The target is a B box-type domain-containing protein, or possibly one domain of it. Its binding site combines a helical face, short strands and a loop. The binder is an antibody Fv with heavy (HC) and light (LC) chains, each numbered sequentially rather than by an antibody scheme.

Target sequence: MIKEEKRTQQISVYHRHCDVCDKEIPKGMLCSRAVCEICGIDLCESCIGFEVNTSGDYREVYCKSCWDIGEQYRPAIHLLESSIDKLYEKWHKECKENNEDEKS

Starting design: VH: QVQLKQSGAELMKPGASVKISCKATGYGFTSNYFEWVKQRPGHGLEWIGEINIENGKTNYNEKFKGKATLTADTSSNTAYMQLSSLTSEDSAVYYCARLKKSLLFGRDSYIMAFWGQGTSVTVSS VL: DIQLTQSPASLSASVGETVTITCRASGNISYYLAWYQQKQGKSPQLLVYNADVLEDGVPSRFSGSGSGTQYSLKINSLQPEDFGNYYCQHHVRLPRTFGGGTKLELK

This is the structural model for those sequences.
Amino acid sequence: MIKEEKRTQQISVYHRHCDVCDKEIPKGMLCSRAVCEICGIDLCESCIGFEVNTSGDYREVYCKSCWDIGEQYRPAIHLLESSIDKLYEKWHKECKENNEDEKS
Amino acid sequence: QVQLKQSGAELMKPGASVKISCKATGYGFTSNYFEWVKQRPGHGLEWIGEINIENGKTNYNEKFKGKATLTADTSSNTAYMQLSSLTSEDSAVYYCARLKKSLLFGRDSYIMAFWGQGTSVTVSS
Amino acid sequence: DIQLTQSPASLSASVGETVTITCRASGNISYYLAWYQQKQGKSPQLLVYNADVLEDGVPSRFSGSGSGTQYSLKINSLQPEDFGNYYCQHHVRLPRTFGGGTKLELK
Repeated sequence: MIKEEKRTQQISVYHRHCDVCDKEIPKGMLCSRAVCEICGIDLCESCIGFEVNTSGDYREVYCKSCWDIGEQYRPAIHLLESSIDKLYEKWHKECKENNEDEKS
Repeated sequence: QVQLKQSGAELMKPGASVKISCKATGYGFTSNYFEWVKQRPGHGLEWIGEINIENGKTNYNEKFKGKATLTADTSSNTAYMQLSSLTSEDSAVYYCARLKKSLLFGRDSYIMAFWGQGTSVTVSS
Repeated sequence: DIQLTQSPASLSASVGETVTITCRASGNISYYLAWYQQKQGKSPQLLVYNADVLEDGVPSRFSGSGSGTQYSLKINSLQPEDFGNYYCQHHVRLPRTFGGGTKLELK
């Protein structure tokens, strides 16, 4: 004779909460995880201070506090980054032009 | 210099499907993504979506989900856009574009620096 | 989604005048803005990216400016070839959106 035994097992169920507002962050494709790039706190979509969402599956997120501290640096960073990009573009353009001249 | 050549103009009947191609040639620093943009007279420019030619990943504007289907052929460096269940609202010029790749830190810049010549689709009434 | 509001929708000007086109974003886009020119029957062409960086080959009479949610394209000393349509576009996140456009016409 086969007899059935039932047991209760405790399992850990983990829920992610926004470190700013303490609301539970839903799981799923529509609610991707957002973690501040600087301080590492978990953010719900409404508590994100700033985000860049790239086509290459790359997402940069900042909490409002970290983003606001960065405001004093942002114009200078923007100028320097743009200048470096332009130098790279000039370098690559000159190499391409040189190669085209050598073909002729 | 990256060049994008699109397939020719299409005259279509309502309810039909059409497939537009965009072939990239030449050298340049571009993202692996091909962008698709719709332009109707009086409606400006609308982003339809994009496809990564290397891995087939797509991102769609929600407005065009179910209307546009993006595919790619890596070996020929060609992206395709299929428009289904055509109506007069689909009559437009459709552009493909490629994103400039930022050389700083190897990031995509999301800037549509290279554009195809456009493909006119006309849906007869 | 970030919406871009371009103004004016159309603008009449004479050769030699200076004009400014504005683009307002519904949220902070932190310099992630591009400007395109489109002439009749042609594809759009990139003029400015990252708010204020001129694309190679674009005349220096074009300049971009702005930060946060407010951006401008300025064209000094208009030339006959500058008439056409102008569009702003943010490149900060998906979905990618364009401003409604500005038609620049010869007065």

None of these binders was made or tested, and all structures and binding effects are computed. Each candidate is compared with the working design, the best found so far.

What happens when HC D108R, in CDR-H3, is combined with LC Y32E, in CDR-L1? The pair is predicted to be damaging, and the starting design stays. LC Tyr32 rests against target Phe50 and Val52, while HC Asp108 has no steady contact. The candidate has no reliable pose, so poor accommodation of a charge on that hydrophobic patch is only a possible explanation.

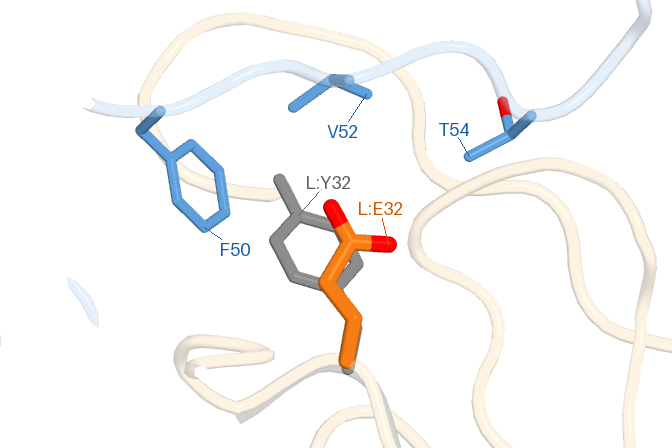
LC Y32E beside target Phe50, Val52 and Thr54, with the old side chain gray, the new one orange and target residues blue. Here and below, any dashes link polar atoms that lie close in one sampled model; the text counts only contacts that most of the models share.

How does LC I29L, in CDR-L1, fare? It is predicted to be tolerated, with no gain, and is not kept. Isoleucine and leucine both only graze target Phe50, so their different branching probably matters little.

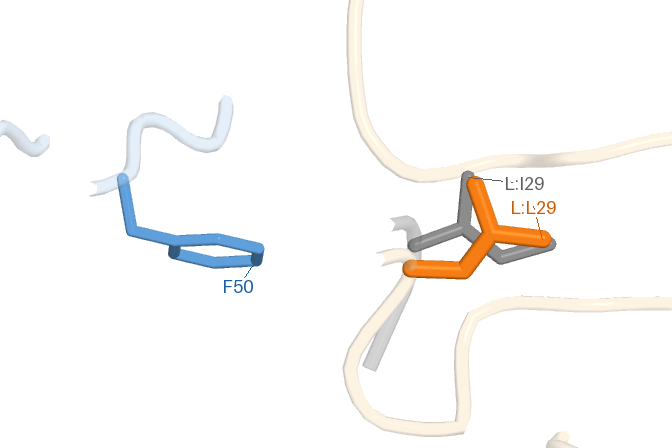
LC I29L near target Phe50.

What about two histidines, HC S102H in CDR-H3 and LC Y31H in CDR-L1? The prediction is that they are damaging, and both are dropped. HC Ser102 hydrogen-bonds to target Asp85, and LC Tyr31 lies against target His78. With no dependable pose for the candidate, it is unclear which change matters.

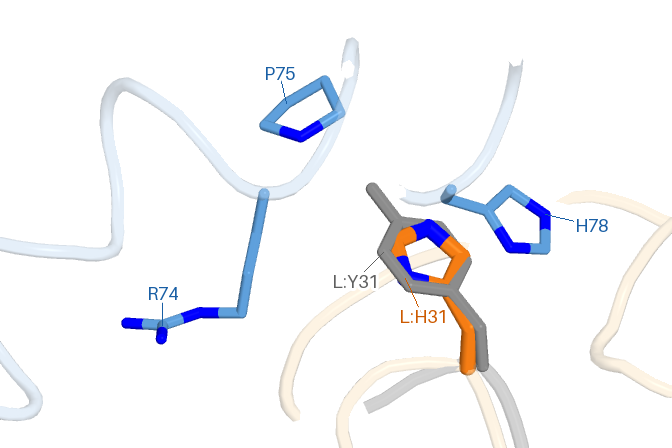
LC Y31H with target Arg74, Pro75 and His78.

What does HC K100Y do in CDR-H3? This substitution is predicted to be neutral, leaving the working design unchanged. Lysine forms a salt bridge with target Glu89, which tyrosine hardly reaches. The bridge seems dispensable, though contacts gained elsewhere may offset its loss.

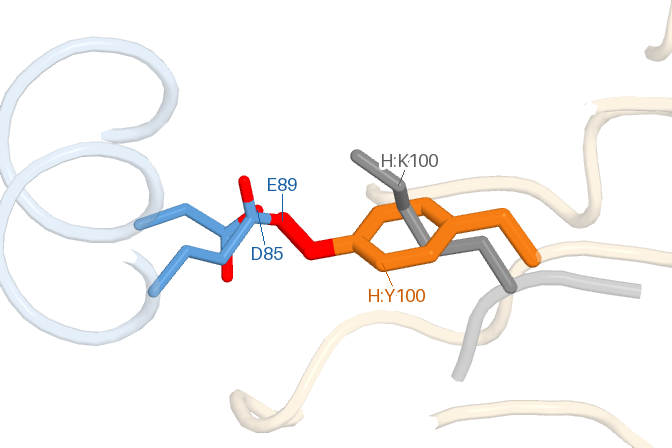
HC K100Y with target Asp85 and Glu89.

And HC L103R, further along that loop? It is predicted to be advantageous and enters the working design. Leucine packs against target Tyr88 and His92, whereas arginine lies against target Glu81, and both make a backbone hydrogen bond to target Asp85. Nearby, HC Leu104 trades target Glu81 for His78, and HC Phe105 gains packing on target Arg74 and a backbone hydrogen bond to Glu81. A long, positive side chain plausibly suits this acidic stretch of helix and helps reseat the loop.

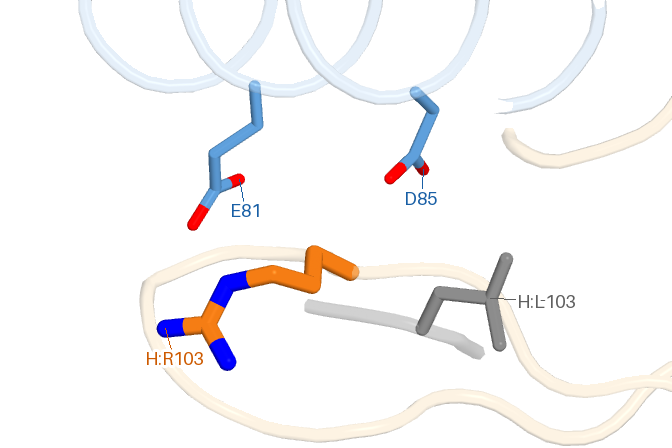
HC L103R with target Glu81 and Asp85, the old binder laid onto the new pose.

How do LC N28I and I29A work together in CDR-L1? They are predicted to be damaging and are discarded. LC residue 28 moves from target Phe50 to Glu71, while residue 29 still just brushes Phe50. The pose shifts, and HC Ser102 and Arg103 lose their hydrogen bonds to target Asp85, suggesting that changes here can unsettle the other chain's grip.

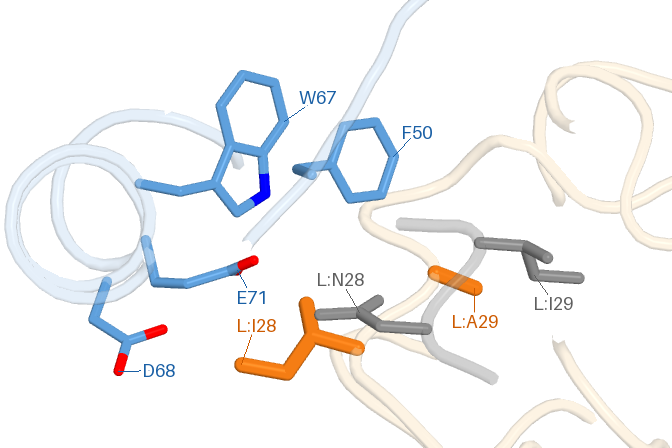
LC N28I and I29A with target Phe50, Trp67, Asp68 and Glu71.

What follows from HC I53P with HC E54D in CDR-H2? The predicted effect is neutral, and neither is adopted. These positions make no lasting target contact before or after, which probably explains the indifference.

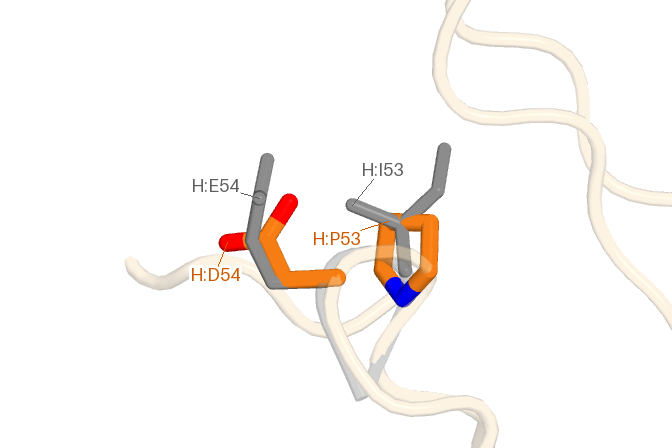
HC I53P and E54D, with no target residue close enough to draw.

What about HC I53L on its own? It is predicted to be tolerated without improving on the working design, which stays. Leucine, like isoleucine and proline here, finds no stable contact with the target.

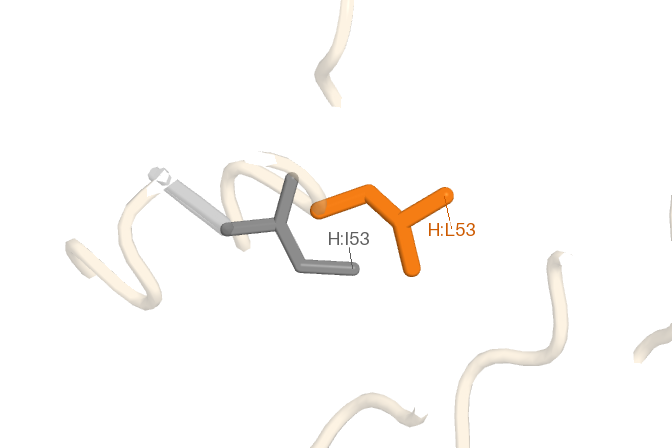
HC I53L, with no target residue near enough to show.

Where does HC S102A lead when paired with LC H91N in CDR-L3? This candidate is predicted to be advantageous, and both substitutions carry forward. Alanine gives up serine's hydrogen bond to target Asp85, while LC residue 91 only skims target Thr54 in either form. Elsewhere, HC Phe105 gains packing on target His78, and HC Arg107 packs on target Val52 and hydrogen-bonds to target Tyr62. The benefit may be indirect, and neither substitution can be credited alone.

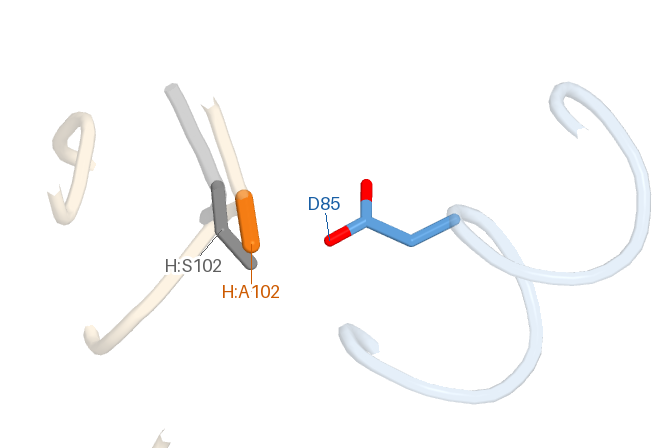
HC S102A beside target Asp85.

What comes of HC F105R in CDR-H3 together with LC Y32T? The combination is predicted to be severely damaging and is rejected. In the working design, HC Phe105 covers target Arg74 and His78, and LC Tyr32 spans target Phe50, Val52 and Thr54. No trustworthy pose emerges, but removing both rings probably sacrifices packing, and the new arginine could be repelled by target Arg74.

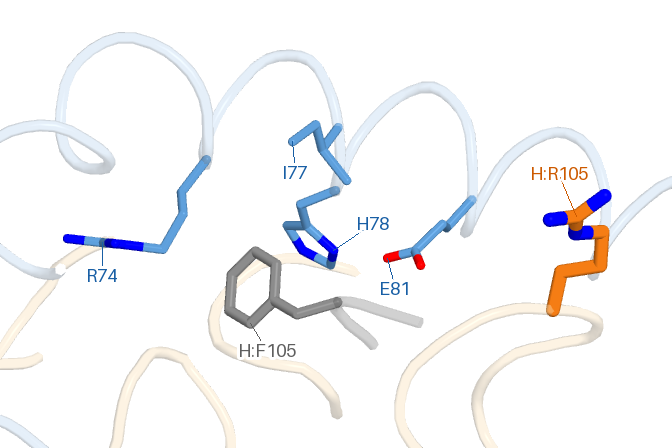
HC F105R with target Arg74, Ile77, His78 and Glu81, the variant laid onto the earlier design's pose.

How does HC F105S fare alongside LC R93K in CDR-L3? The pair is predicted to be damaging, so the working design stands. Serine keeps the backbone hydrogen bond to target Glu81 but loses the ring's packing on target Arg74 and His78. Lysine still lies against target Asn53 and exchanges arginine's packing and hydrogen bond at target Glu51 for a salt bridge. The missing ring is a likely cost, though the two effects cannot be separated.

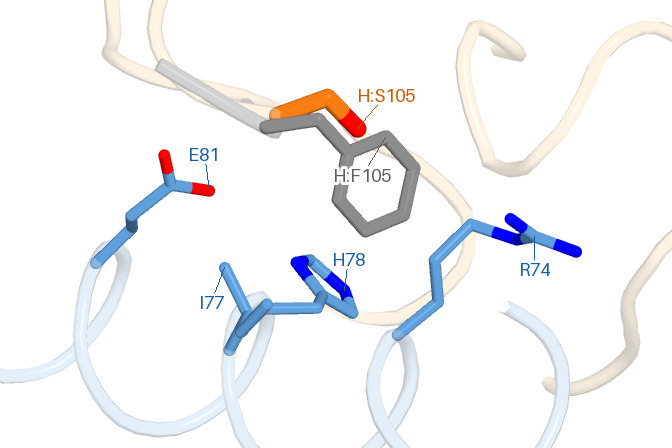
HC F105S with target Arg74, Ile77, His78 and Glu81.

What does LC Y32K do by itself? It is predicted to be strongly damaging and is not retained. Of tyrosine's partners, target Phe50, Val52 and Thr54, lysine keeps only Val52, and HC Arg107 also loses its hold on target Val52 and Tyr62. A flexible, charged side chain appears to be a poor replacement for a flat ring on this largely hydrophobic surface.

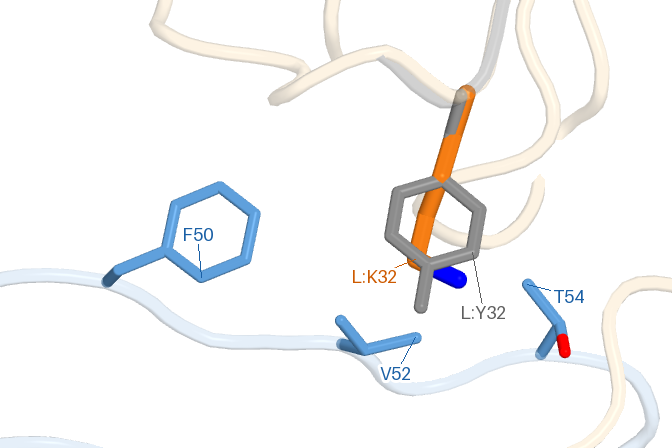
LC Y32K with target Phe50, Val52 and Thr54.

What about LC N50T in CDR-L2 with LC L94F in CDR-L3? Together they are predicted to be advantageous, and both join the working design. Threonine preserves asparagine's backbone hydrogen bond to target His78. Leucine packs only on target Gly56, while phenylalanine also reaches Ser55. A broad ring may cover these small loop residues better, although its contribution is not isolated.

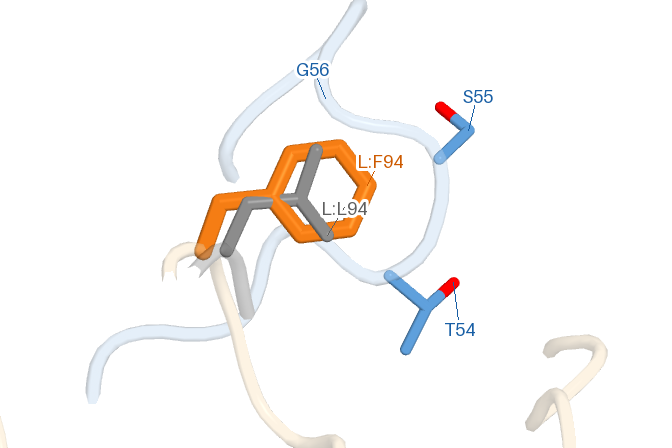
LC L94F with target Thr54, Ser55 and Gly56.

What happens with HC A102S and HC R107G, both in CDR-H3? They are predicted to be damaging and are set aside. Serine restores the hydrogen bond to target Asp85, but glycine loses arginine's packing on target Val52 and its salt bridge with target Glu60. Those losses may be the cause, although serine's return could also contribute.

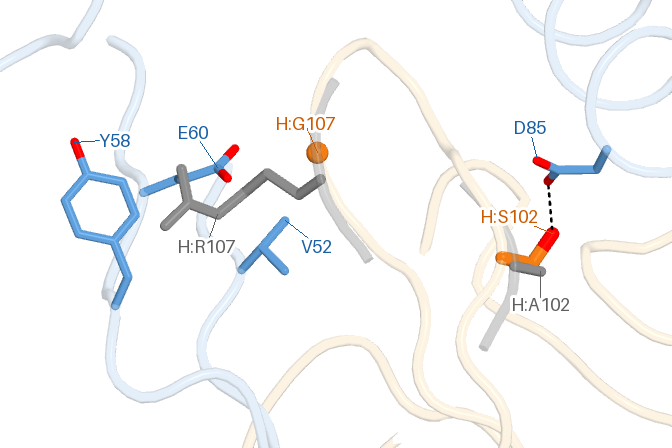
HC R107G and A102S with target Val52, Tyr58, Glu60 and Asp85.

How does HC D108E with LC Y32F compare? The pair is predicted to be tolerated, bringing no advance, and is not kept. Glutamate retains aspartate's backbone hydrogen bond to target Thr54, and phenylalanine packs on target Phe50, Val52 and Thr54 as tyrosine does. Given the results with glutamate, threonine and lysine at LC position 32, the ring seems to matter more than its hydroxyl.

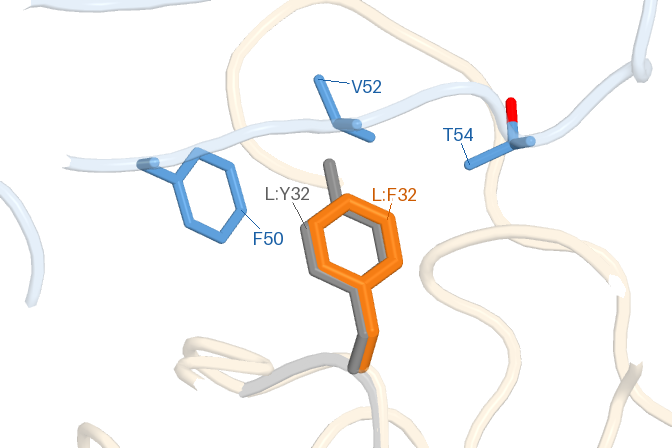
LC Y32F with target Phe50, Val52 and Thr54.

The best design carries HC S102A and L103R with LC N50T, H91N and L94F. It is predicted to bind far better than the starting design, and its interface is modelled with confidence.

Final design: VH: QVQLKQSGAELMKPGASVKISCKATGYGFTSNYFEWVKQRPGHGLEWIGEINIENGKTNYNEKFKGKATLTADTSSNTAYMQLSSLTSEDSAVYYCARLKKARLFGRDSYIMAFWGQGTSVTVSS VL: DIQLTQSPASLSASVGETVTITCRASGNISYYLAWYQQKQGKSPQLLVYTADVLEDGVPSRFSGSGSGTQYSLKINSLQPEDFGNYYCQHNVRFPRTFGGGTKLELK

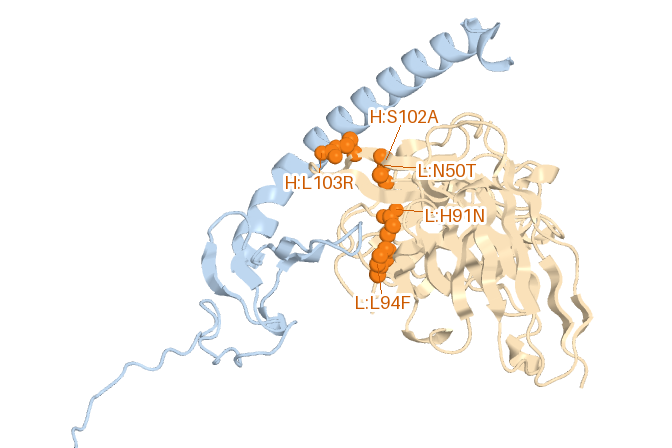
The whole final complex, with the target pale blue, the binder pale orange and side chains that differ from the start as orange spheres.

For this target, the predictions favor aromatic packing combined with well-placed positive charge. On the strands, they favor tyrosine or phenylalanine at LC 32 over target Phe50 and Val52, and arginine at HC 107 reaching target Val52 and Glu60. On the helical face, they favor arginine at HC 103 beside target Glu81 and Asp85, and phenylalanine at HC 105 against target Arg74 and His78. Phenylalanine at LC 94, over target Ser55 and Gly56, and alanine at HC 102 also appear suitable, though the evidence for these and for HC 105 and 107 comes from paired substitutions.

The predictions argue against replacing the rings at LC 32 and HC 105 with small or charged residues, removing the side chain of HC 107, or changing LC 28 and 29 together in a way that shifts the pose. They give little reason to vary HC 53 and 54, which make no steady contact with the target.